Substitutions in a minibinder designed against DndE

The target is the DNA sulfur modification protein DndE from Alienimonas californiensis.

Target sequence: MSDSTSTEVSAPIVETVRLSRTARDQMLSLKRRTGIEGWNVLSRWALCVSLAEPTRPRDPGPAGDGGIEMTWRTFAGGDADLYAALIRQRCTADGLAADDATAVVQEFHRHLHRGVAYLVGERDLASVSQLVSKSLA

Starting binder sequence: MRVRLDERQLELLDLRAVEFIERKLAGILEELEEELEDDDDDDEEFEEKFEDAFDHLLAFDAVGGDKERRERFRRSFEELWEKYERRRRRR

This is the structural model for those sequences.
Amino acid sequence: MSDSTSTEVSAPIVETVRLSRTARDQMLSLKRRTGIEGWNVLSRWALCVSLAEPTRPRDPGPAGDGGIEMTWRTFAGGDADLYAALIRQRCTADGLAADDATAVVQEFHRHLHRGVAYLVGERDLASVSQLVSKSLA
Amino acid sequence: MRVRLDERQLELLDLRAVEFIERKLAGILEELEEELEDDDDDDEEFEEKFEDAFDHLLAFDAVGGDKERRERFRRSFEELWEKYERRRRRR
Repeated sequence: MSDSTSTEVSAPIVETVRLSRTARDQMLSLKRRTGIEGWNVLSRWALCVSLAEPTRPRDPGPAGDGGIEMTWRTFAGGDADLYAALIRQRCTADGLAADDATAVVQEFHRHLHRGVAYLVGERDLASVSQLVSKSLA
Repeated sequence: MRVRLDERQLELLDLRAVEFIERKLAGILEELEEELEDDDDDDEEFEEKFEDAFDHLLAFDAVGGDKERRERFRRSFEELWEKYERRRRRR
């Protein structure tokens, strides 16, 4: 029996997405430069930018206090399963098991924080068209 | 610790994600093209759809999508953005 009205979402890789205080400050700078209002939008962009980089990110350490927290659903918007799949695919590419919950969470945390740092380092990131051009660099 | 992946998670992990993302990008492109041809002056809706396109361009890059296909999408969206900006300045 199929449930055609199911809004059933697969279990998220984390219940709460956490960004460090340093990442929060970086994102505030990005919000000012780009006019993007959503923390979740910039976080998704950060994740994808980092996933496109072939090297594995370093461990940024725990998020600590004073940062940003959001639920997985808030982070992912309407694409919760997609973003979970993206990180799992990257884990497989790096020789980790896609079903290893601890590894997936650790890699998500690493990519998220490296991605924020990458975005903030893009000095001419001022408009949506520049963001589109950057995604192809 | 290993978790059990459900059917949808396994489907996306089998790399159908590239096809899924390509279909979304093509659909957004068509919607944006139609909105520019329509004299409807809803700039906020256009910009929100462009943001969605950017989300999916980044996702396409993250899964290692074909570079030539990504470049074609990027150029198409960039051209639409330029047309949009020109329309805005003339109003």

All structures and binding effects described here are computed, and only experiments could confirm them.

The first mutant carries Leu58→Ile in the binder's second helix, and its predicted affinity is lower than that of the starting design. Both side chains rest against target Trp45 and Cys48, but nearby binder Ala62 loses its contact with Cys48. Isoleucine branches closer to the backbone than leucine, which may disturb the seating of this helix. The starting design remains the incumbent.

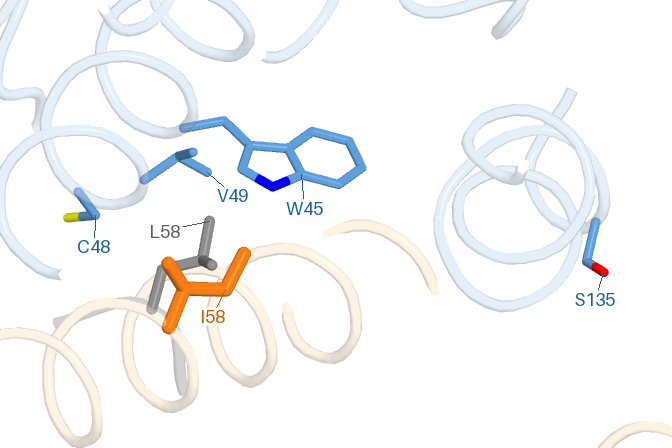
Leu58→Ile beside target Trp45, Cys48, Val49 and Ser135, with the old side chain in gray, the new one in orange and target residues in blue. Throughout, dashed lines are the polar contacts of just the one model drawn; the description keeps to bonds found in a majority of the models.

Leu15→Phe, in the first helix, is predicted to boost binding. The leucine only grazes target Gln89, and the phenylalanine makes no lasting contact with the target, so the interface does not explain the gain. This mutant becomes the incumbent.

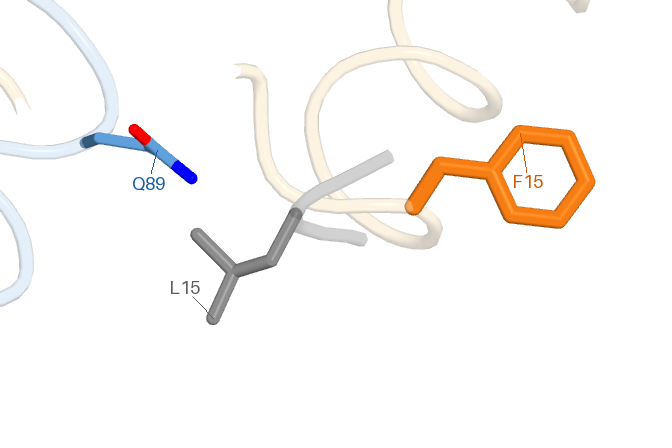
Leu15→Phe, shown with target Gln89.

With Leu57→Val in the second helix, predicted affinity falls sharply. A marginal contact with target Leu136 disappears, and binder Val63 no longer lies against target Leu86. Valine is shorter and less suited to helices than leucine, so the cost may come from poorer support for the helix that presents other binding residues. Leu57 stays.

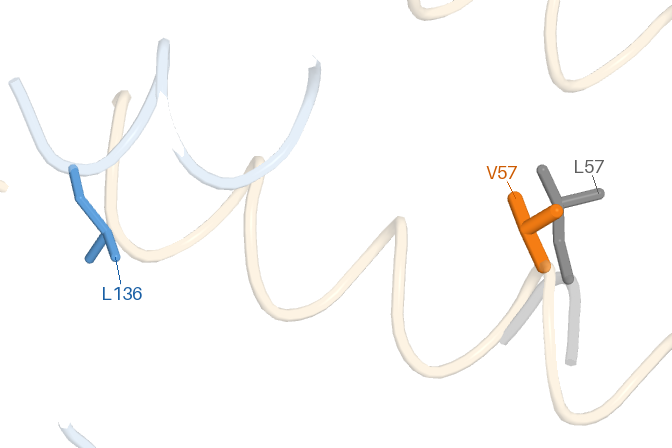
Leu57→Val, shown with target Leu136.

The Ala17→Ile mutant, altered in the first helix, outperforms the incumbent in silico. Alanine scarcely reaches target Leu82 and Gln89, whereas isoleucine fits against Ala85, Leu86 and Gln89 on the same target helix. The larger hydrophobic side chain probably fills space that a methyl group leaves empty. Ile17 is carried forward alongside Phe15.

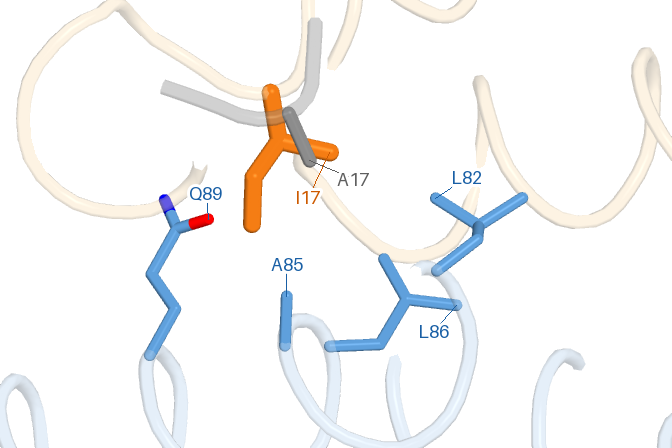
Ala17→Ile among target Leu82, Ala85, Leu86 and Gln89.

Combining Val3→Ile in the N-terminal loop with His56→Asn in the second helix makes predicted binding much weaker. Binder Val3 lies against target Asp99 and shares a backbone hydrogen bond with it, while isoleucine only brushes Asp99 and Ala101. Binder His56 hydrogen-bonds to target Asp79, but the shorter asparagine makes just glancing contact with Asp79 and Leu82. Either lost bond could matter, and neither substitution is kept.

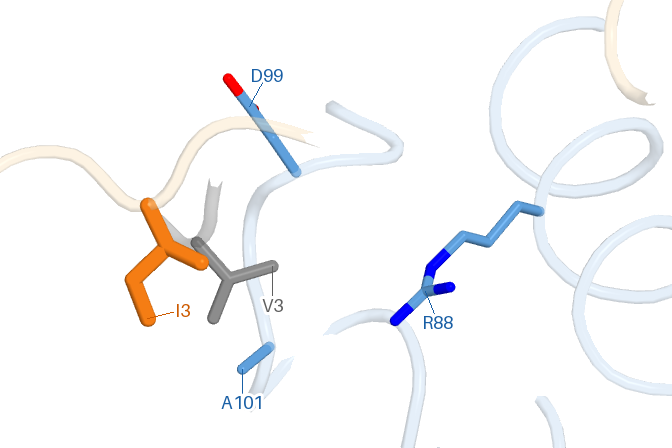
Val3→Ile near target Arg88, Asp99 and Ala101.

Ile21→Phe, in the first helix, is predicted to diminish binding greatly. Both residues sit against target Leu82, so the contacts alone do not account for the loss. A broad, rigid ring may be a poor fit for a space that suits a branched aliphatic side chain. The incumbent keeps Ile21.

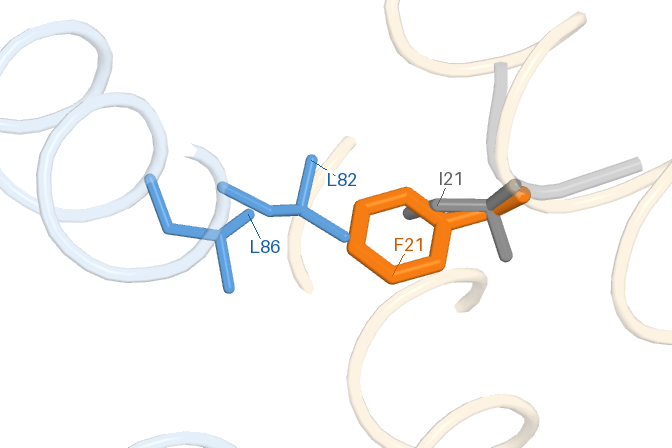
Ile21→Phe beside target Leu82 and Leu86.

A mutant with Asp6→Glu in the N-terminal loop and Ile17→Val in the first helix underperforms in silico. Glutamate loses the aspartate's hydrogen bond to target Ser10, and valine only skims target Leu82, Ala85 and Leu86. The binder shifts: its Gln9, Leu12 and Leu13 leave target Ser10, Ala85 and Arg88, respectively, while its Asp14 and Val63 meet target Gln89. The result agrees with a need for isoleucine's reach at position 17, although the two effects cannot be separated. Both substitutions are dropped.

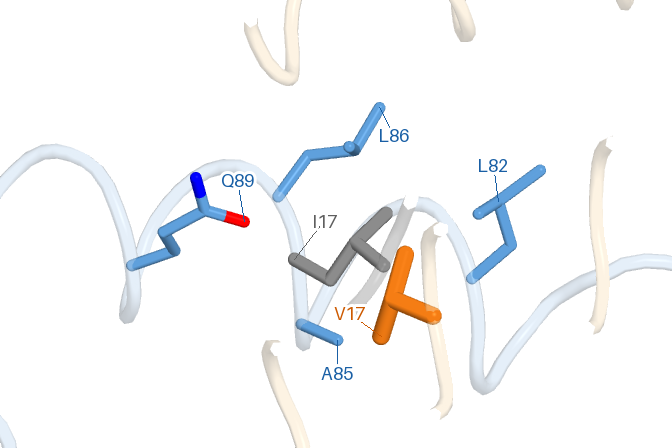
Ile17→Val among target Leu82, Ala85, Leu86 and Gln89.

For Glu47→Met together with Ala59→Gly, both in the second helix, predicted affinity is lower. Methionine gains only a faint contact with target Val128, where glutamate has no steady partner. Glycine keeps the alanine's light contacts with target Cys48 and Leu86 but loses that with Leu82. Glycine also tends to loosen helices, a plausible cause that this pairing cannot establish. The incumbent stands.

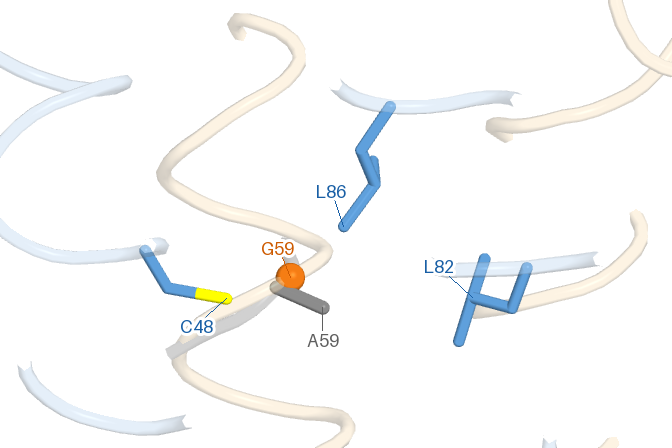
Ala59→Gly near target Cys48, Leu82 and Leu86.

Asp61→Arg, in the second helix, leaves predicted affinity essentially unchanged. Aspartate hardly meets target Ala52, whereas arginine lies along Ala52 and Leu136 and hydrogen-bonds to the backbone of Ser135 and Leu136. Binder Glu78 and Trp81 also engage target Ser133 and Val128. The cost of immobilizing and desolvating a long, charged side chain may offset these additions. The substitution is not adopted.

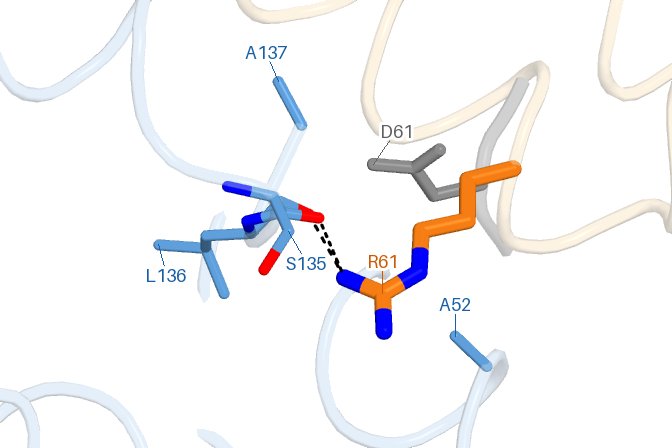
Asp61→Arg with target Ala52, Ser135, Leu136 and Ala137.

Predicted binding is far weaker with Ala62→Trp in the second helix. The alanine nestles against target Cys48 and Leu51, and with tryptophan there the complex cannot be modelled reliably. The likely reason is that the helices approach too closely here to admit an indole ring. Ala62 is retained.

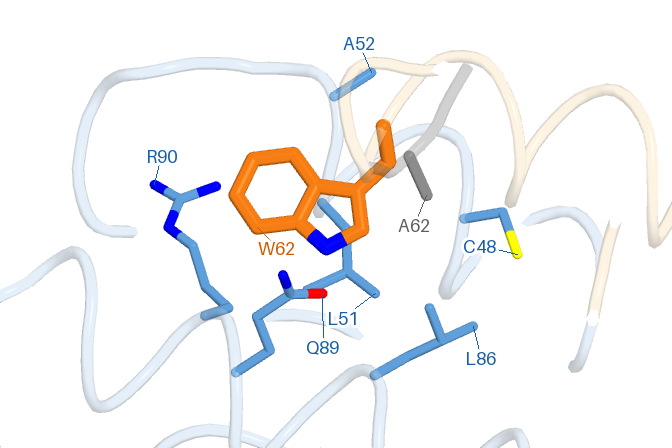
Ala62→Trp with target Cys48, Leu51, Ala52, Leu86, Gln89 and Arg90.

When Leu13→Trp in the first helix accompanies Trp81→Thr in the third, predicted affinity falls. Binder position 13 trades target Arg88 and Gln89 for Asp81 and Ala85. Binder Trp81 rests on target Lys134 and Ser135 in the incumbent's model, and the much smaller threonine finds no steady partner. Binder Gln9 gains a hydrogen bond to target Ser10, while binder Leu5 leaves target Asp99. Either substitution could be responsible, and both are discarded.

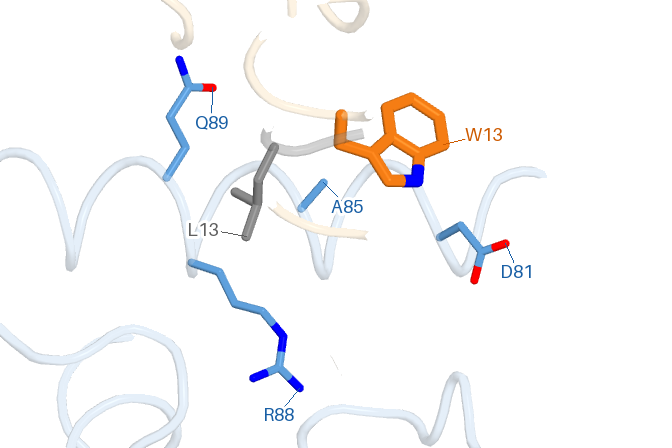
Leu13→Trp beside target Asp81, Ala85, Arg88 and Gln89.

Asp55→Glu, in the second helix, has no appreciable effect on predicted binding. The salt bridge to target Arg44 survives, the hydrogen bond moves from target Trp45 to Tyr83, and the longer side chain lies against Arg44 and Trp45. The binder repositions, gaining contacts with target Ile36 and Val128, losing those with Ser10, and easing the like-charge approach of its Asp52 to target Asp79. Either acid appears able to serve Arg44, and the incumbent keeps aspartate.

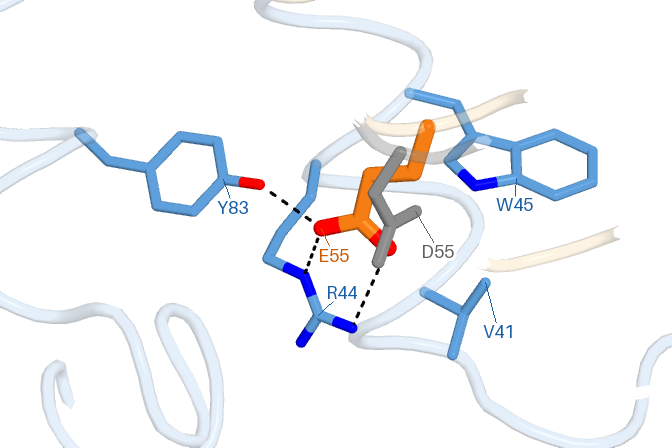
Asp55→Glu with target Val41, Arg44, Trp45 and Tyr83.

With Asp14→Arg in the first helix and His56→Tyr in the second, predicted affinity rises. Arginine just reaches target Gln89, where aspartate has no stable contact. Tyrosine preserves the hydrogen bond to target Asp79 and adds packing against Asp79 and Leu82, as suits an aromatic ring tipped with a hydroxyl. The binding position shifts, bringing binder Leu10 onto target Thr92 and binder Leu13 onto target Val9, while binder Met1 and Arg2 release target Ala101 and Asp99. This comparison alone cannot apportion the gain. Both substitutions join Phe15 and Ile17 in the new incumbent.

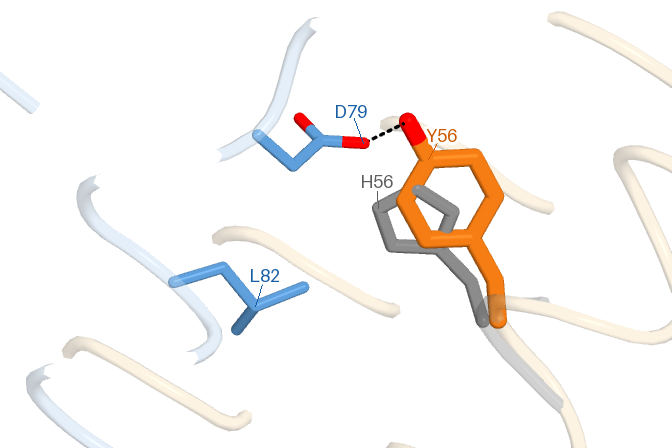
His56→Tyr beside target Asp79 and Leu82.

Introduced into this incumbent, Ile21→Phe underperforms by a wide margin in silico. The ring still meets target Leu82, but binder Tyr56 loses its own contact with that residue, suggesting crowding. New contacts from binder Arg74 and Glu78 to target Val132 and Ser133 do not appear to compensate. Ile21 stays.

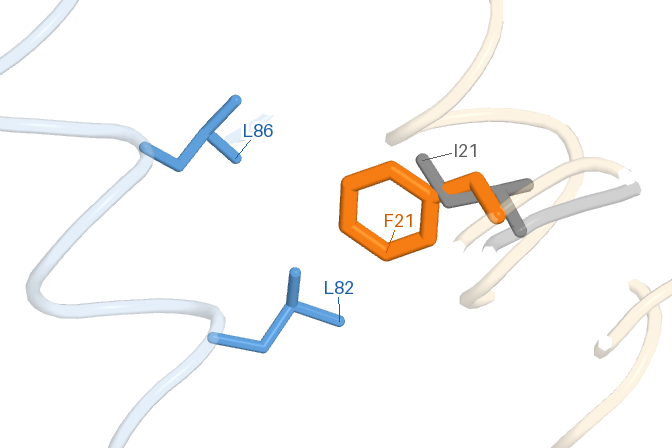
Ile21→Phe in the Tyr56 design, with target Leu82 and Leu86.

Pairing Ile21→Phe with Arg74→Gly in the third helix gives a much lower predicted affinity. Phenylalanine now reaches target Leu86 as well as Leu82, and binder Lys24 forms a salt bridge with target Asp79, but binder Tyr56 again parts from Leu82. Glycine removes the arginine's slight contacts with target Val132, Ser133 and Ser135. Because Ile21→Phe causes a large predicted loss alone, the glycine's effect is unclear. Neither is kept.

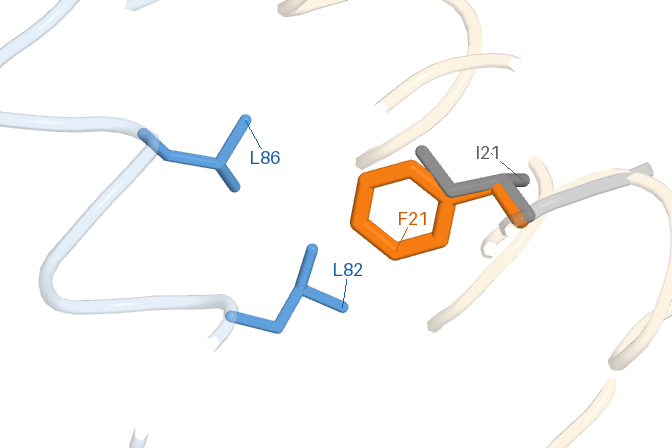
Ile21→Phe in the double mutant, with target Leu82 and Leu86.

The reversion Tyr56→His, in the second helix, is predicted to diminish binding. Histidine maintains the hydrogen bond to target Asp79 but lacks the packing against Asp79 and Leu82. Since binder Arg14 is still present, this mutant isolates a benefit of the tyrosine, probably from the extra surface its ring covers. Tyr56 remains.

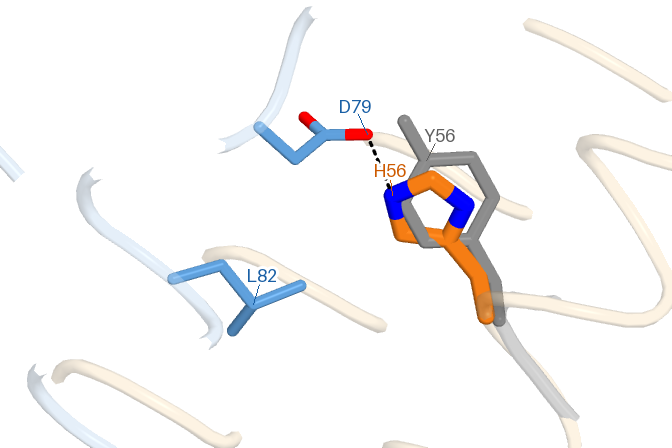
Tyr56→His beside target Asp79 and Leu82.

The mutant bearing Leu13→Arg in the first helix and Arg70→Glu in the third performs about as well as the incumbent in silico. Leucine's packing against target Val9 and Gln89 gives way to tenuous arginine contacts with Glu8, Gln89 and Thr92. At binder position 70, glutamate settles against target Leu136, whereas arginine only grazes Ser135. As the binder shifts, its Leu10 gains a backbone hydrogen bond to target Gln89 and its Phe54 meets target Val132. Gains and losses may cancel, and the incumbent is unchanged.

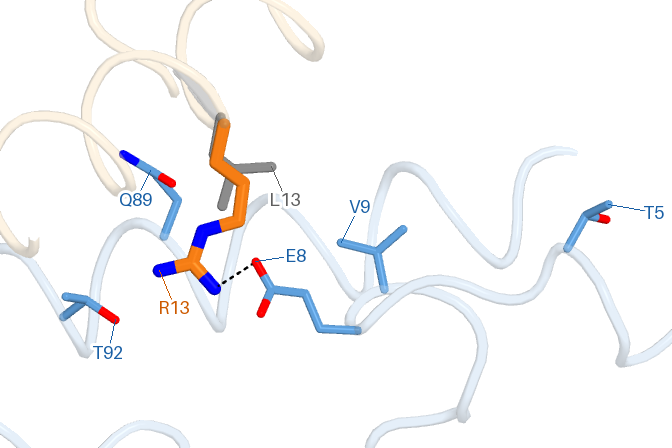
Leu13→Arg with target Thr5, Glu8, Val9, Gln89 and Thr92.

Predicted affinity holds steady with Lys67→Pro in the third helix. Neither residue has a persistent target contact, although binder Leu5 gains one with target Thr92. Proline is often tolerated near the start of a helix, which may explain the neutral result. It is not carried forward.

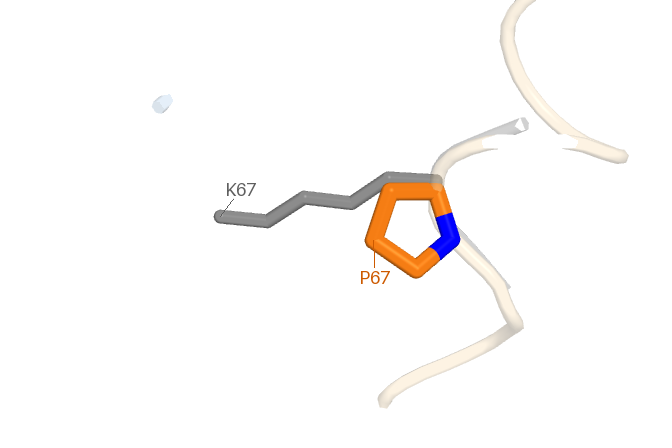
Lys67→Pro, with no target residue close enough to be drawn.

Glu51→Phe in the second helix, combined with Phe77→Asn in the third, yields weaker predicted binding. Glutamate lightly contacts target Ile36 and Val128, whereas the new ring lies against Trp45 and Val128. Position 77 of the binder only brushes target Val132 in either form. Binder Phe54 gains target Val132, and binder Leu58 loses target Val49. The new ring may displace its neighbors, or removing Phe77 may weaken the binder's own packing, but the pair does not distinguish these possibilities. Both are set aside.

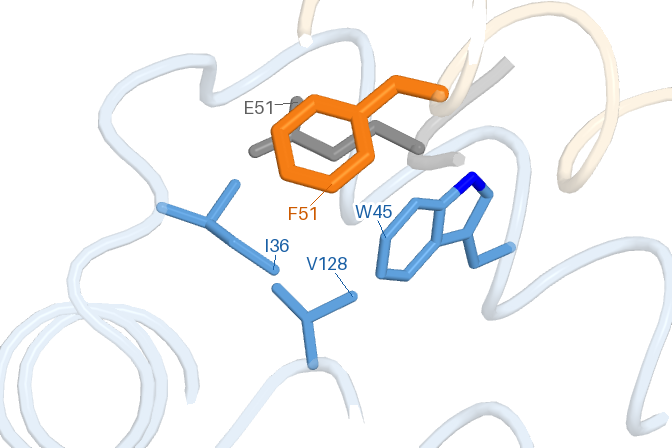
Glu51→Phe with target Ile36, Trp45 and Val128.

The best design overall carries Asp14→Arg, Leu15→Phe, Ala17→Ile and His56→Tyr. Its predicted affinity is much higher than that of the starting design, and its interface is modelled with confidence.

Final binder sequence: MRVRLDERQLELLRFRIVEFIERKLAGILEELEEELEDDDDDDEEFEEKFEDAFDYLLAFDAVGGDKERRERFRRSFEELWEKYERRRRRR

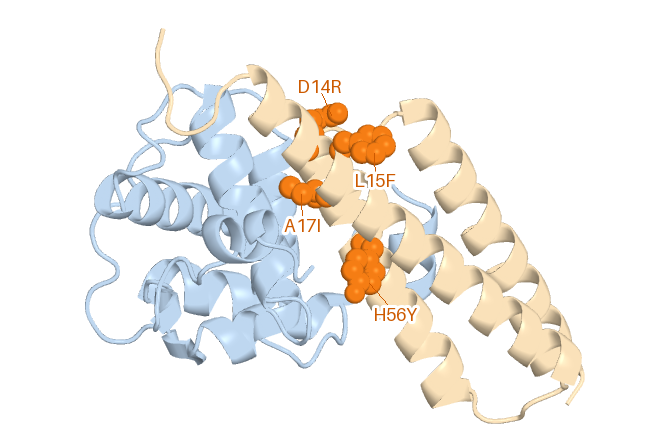
The final complex, with the target in pale blue, the binder in pale orange and side chains that differ from the start as orange spheres.

For this target, the predictions favor a largely hydrophobic interface with a few polar anchors. On the binder's first helix, Leu10, Leu13, Ile17, Phe20 and Ile21 cover the target helix running from Leu82 to Ala93, with isoleucine preferred at both 17 and 21. On the second, Phe50, Phe54 and Leu58 together cover target Trp45, Val49, Leu131, Val132 and Leu136, while the small Ala62 fits against target Cys48, Leu51 and Leu86, and Val63 also meets Leu86. Binder position 55 suits an acid that pairs with target Arg44, and position 56 a tyrosine that both bonds to target Asp79 and covers Leu82. Binder Phe15 and Leu57 are favored despite little direct contact.

The predictions argue against a bulky side chain at binder position 62, phenylalanine at 21, and the β-branched valine at 57 or isoleucine at 58. They also give no reason to pursue added contacts for their own sake, since those made by arginine at binder position 61 leave predicted affinity about where it was.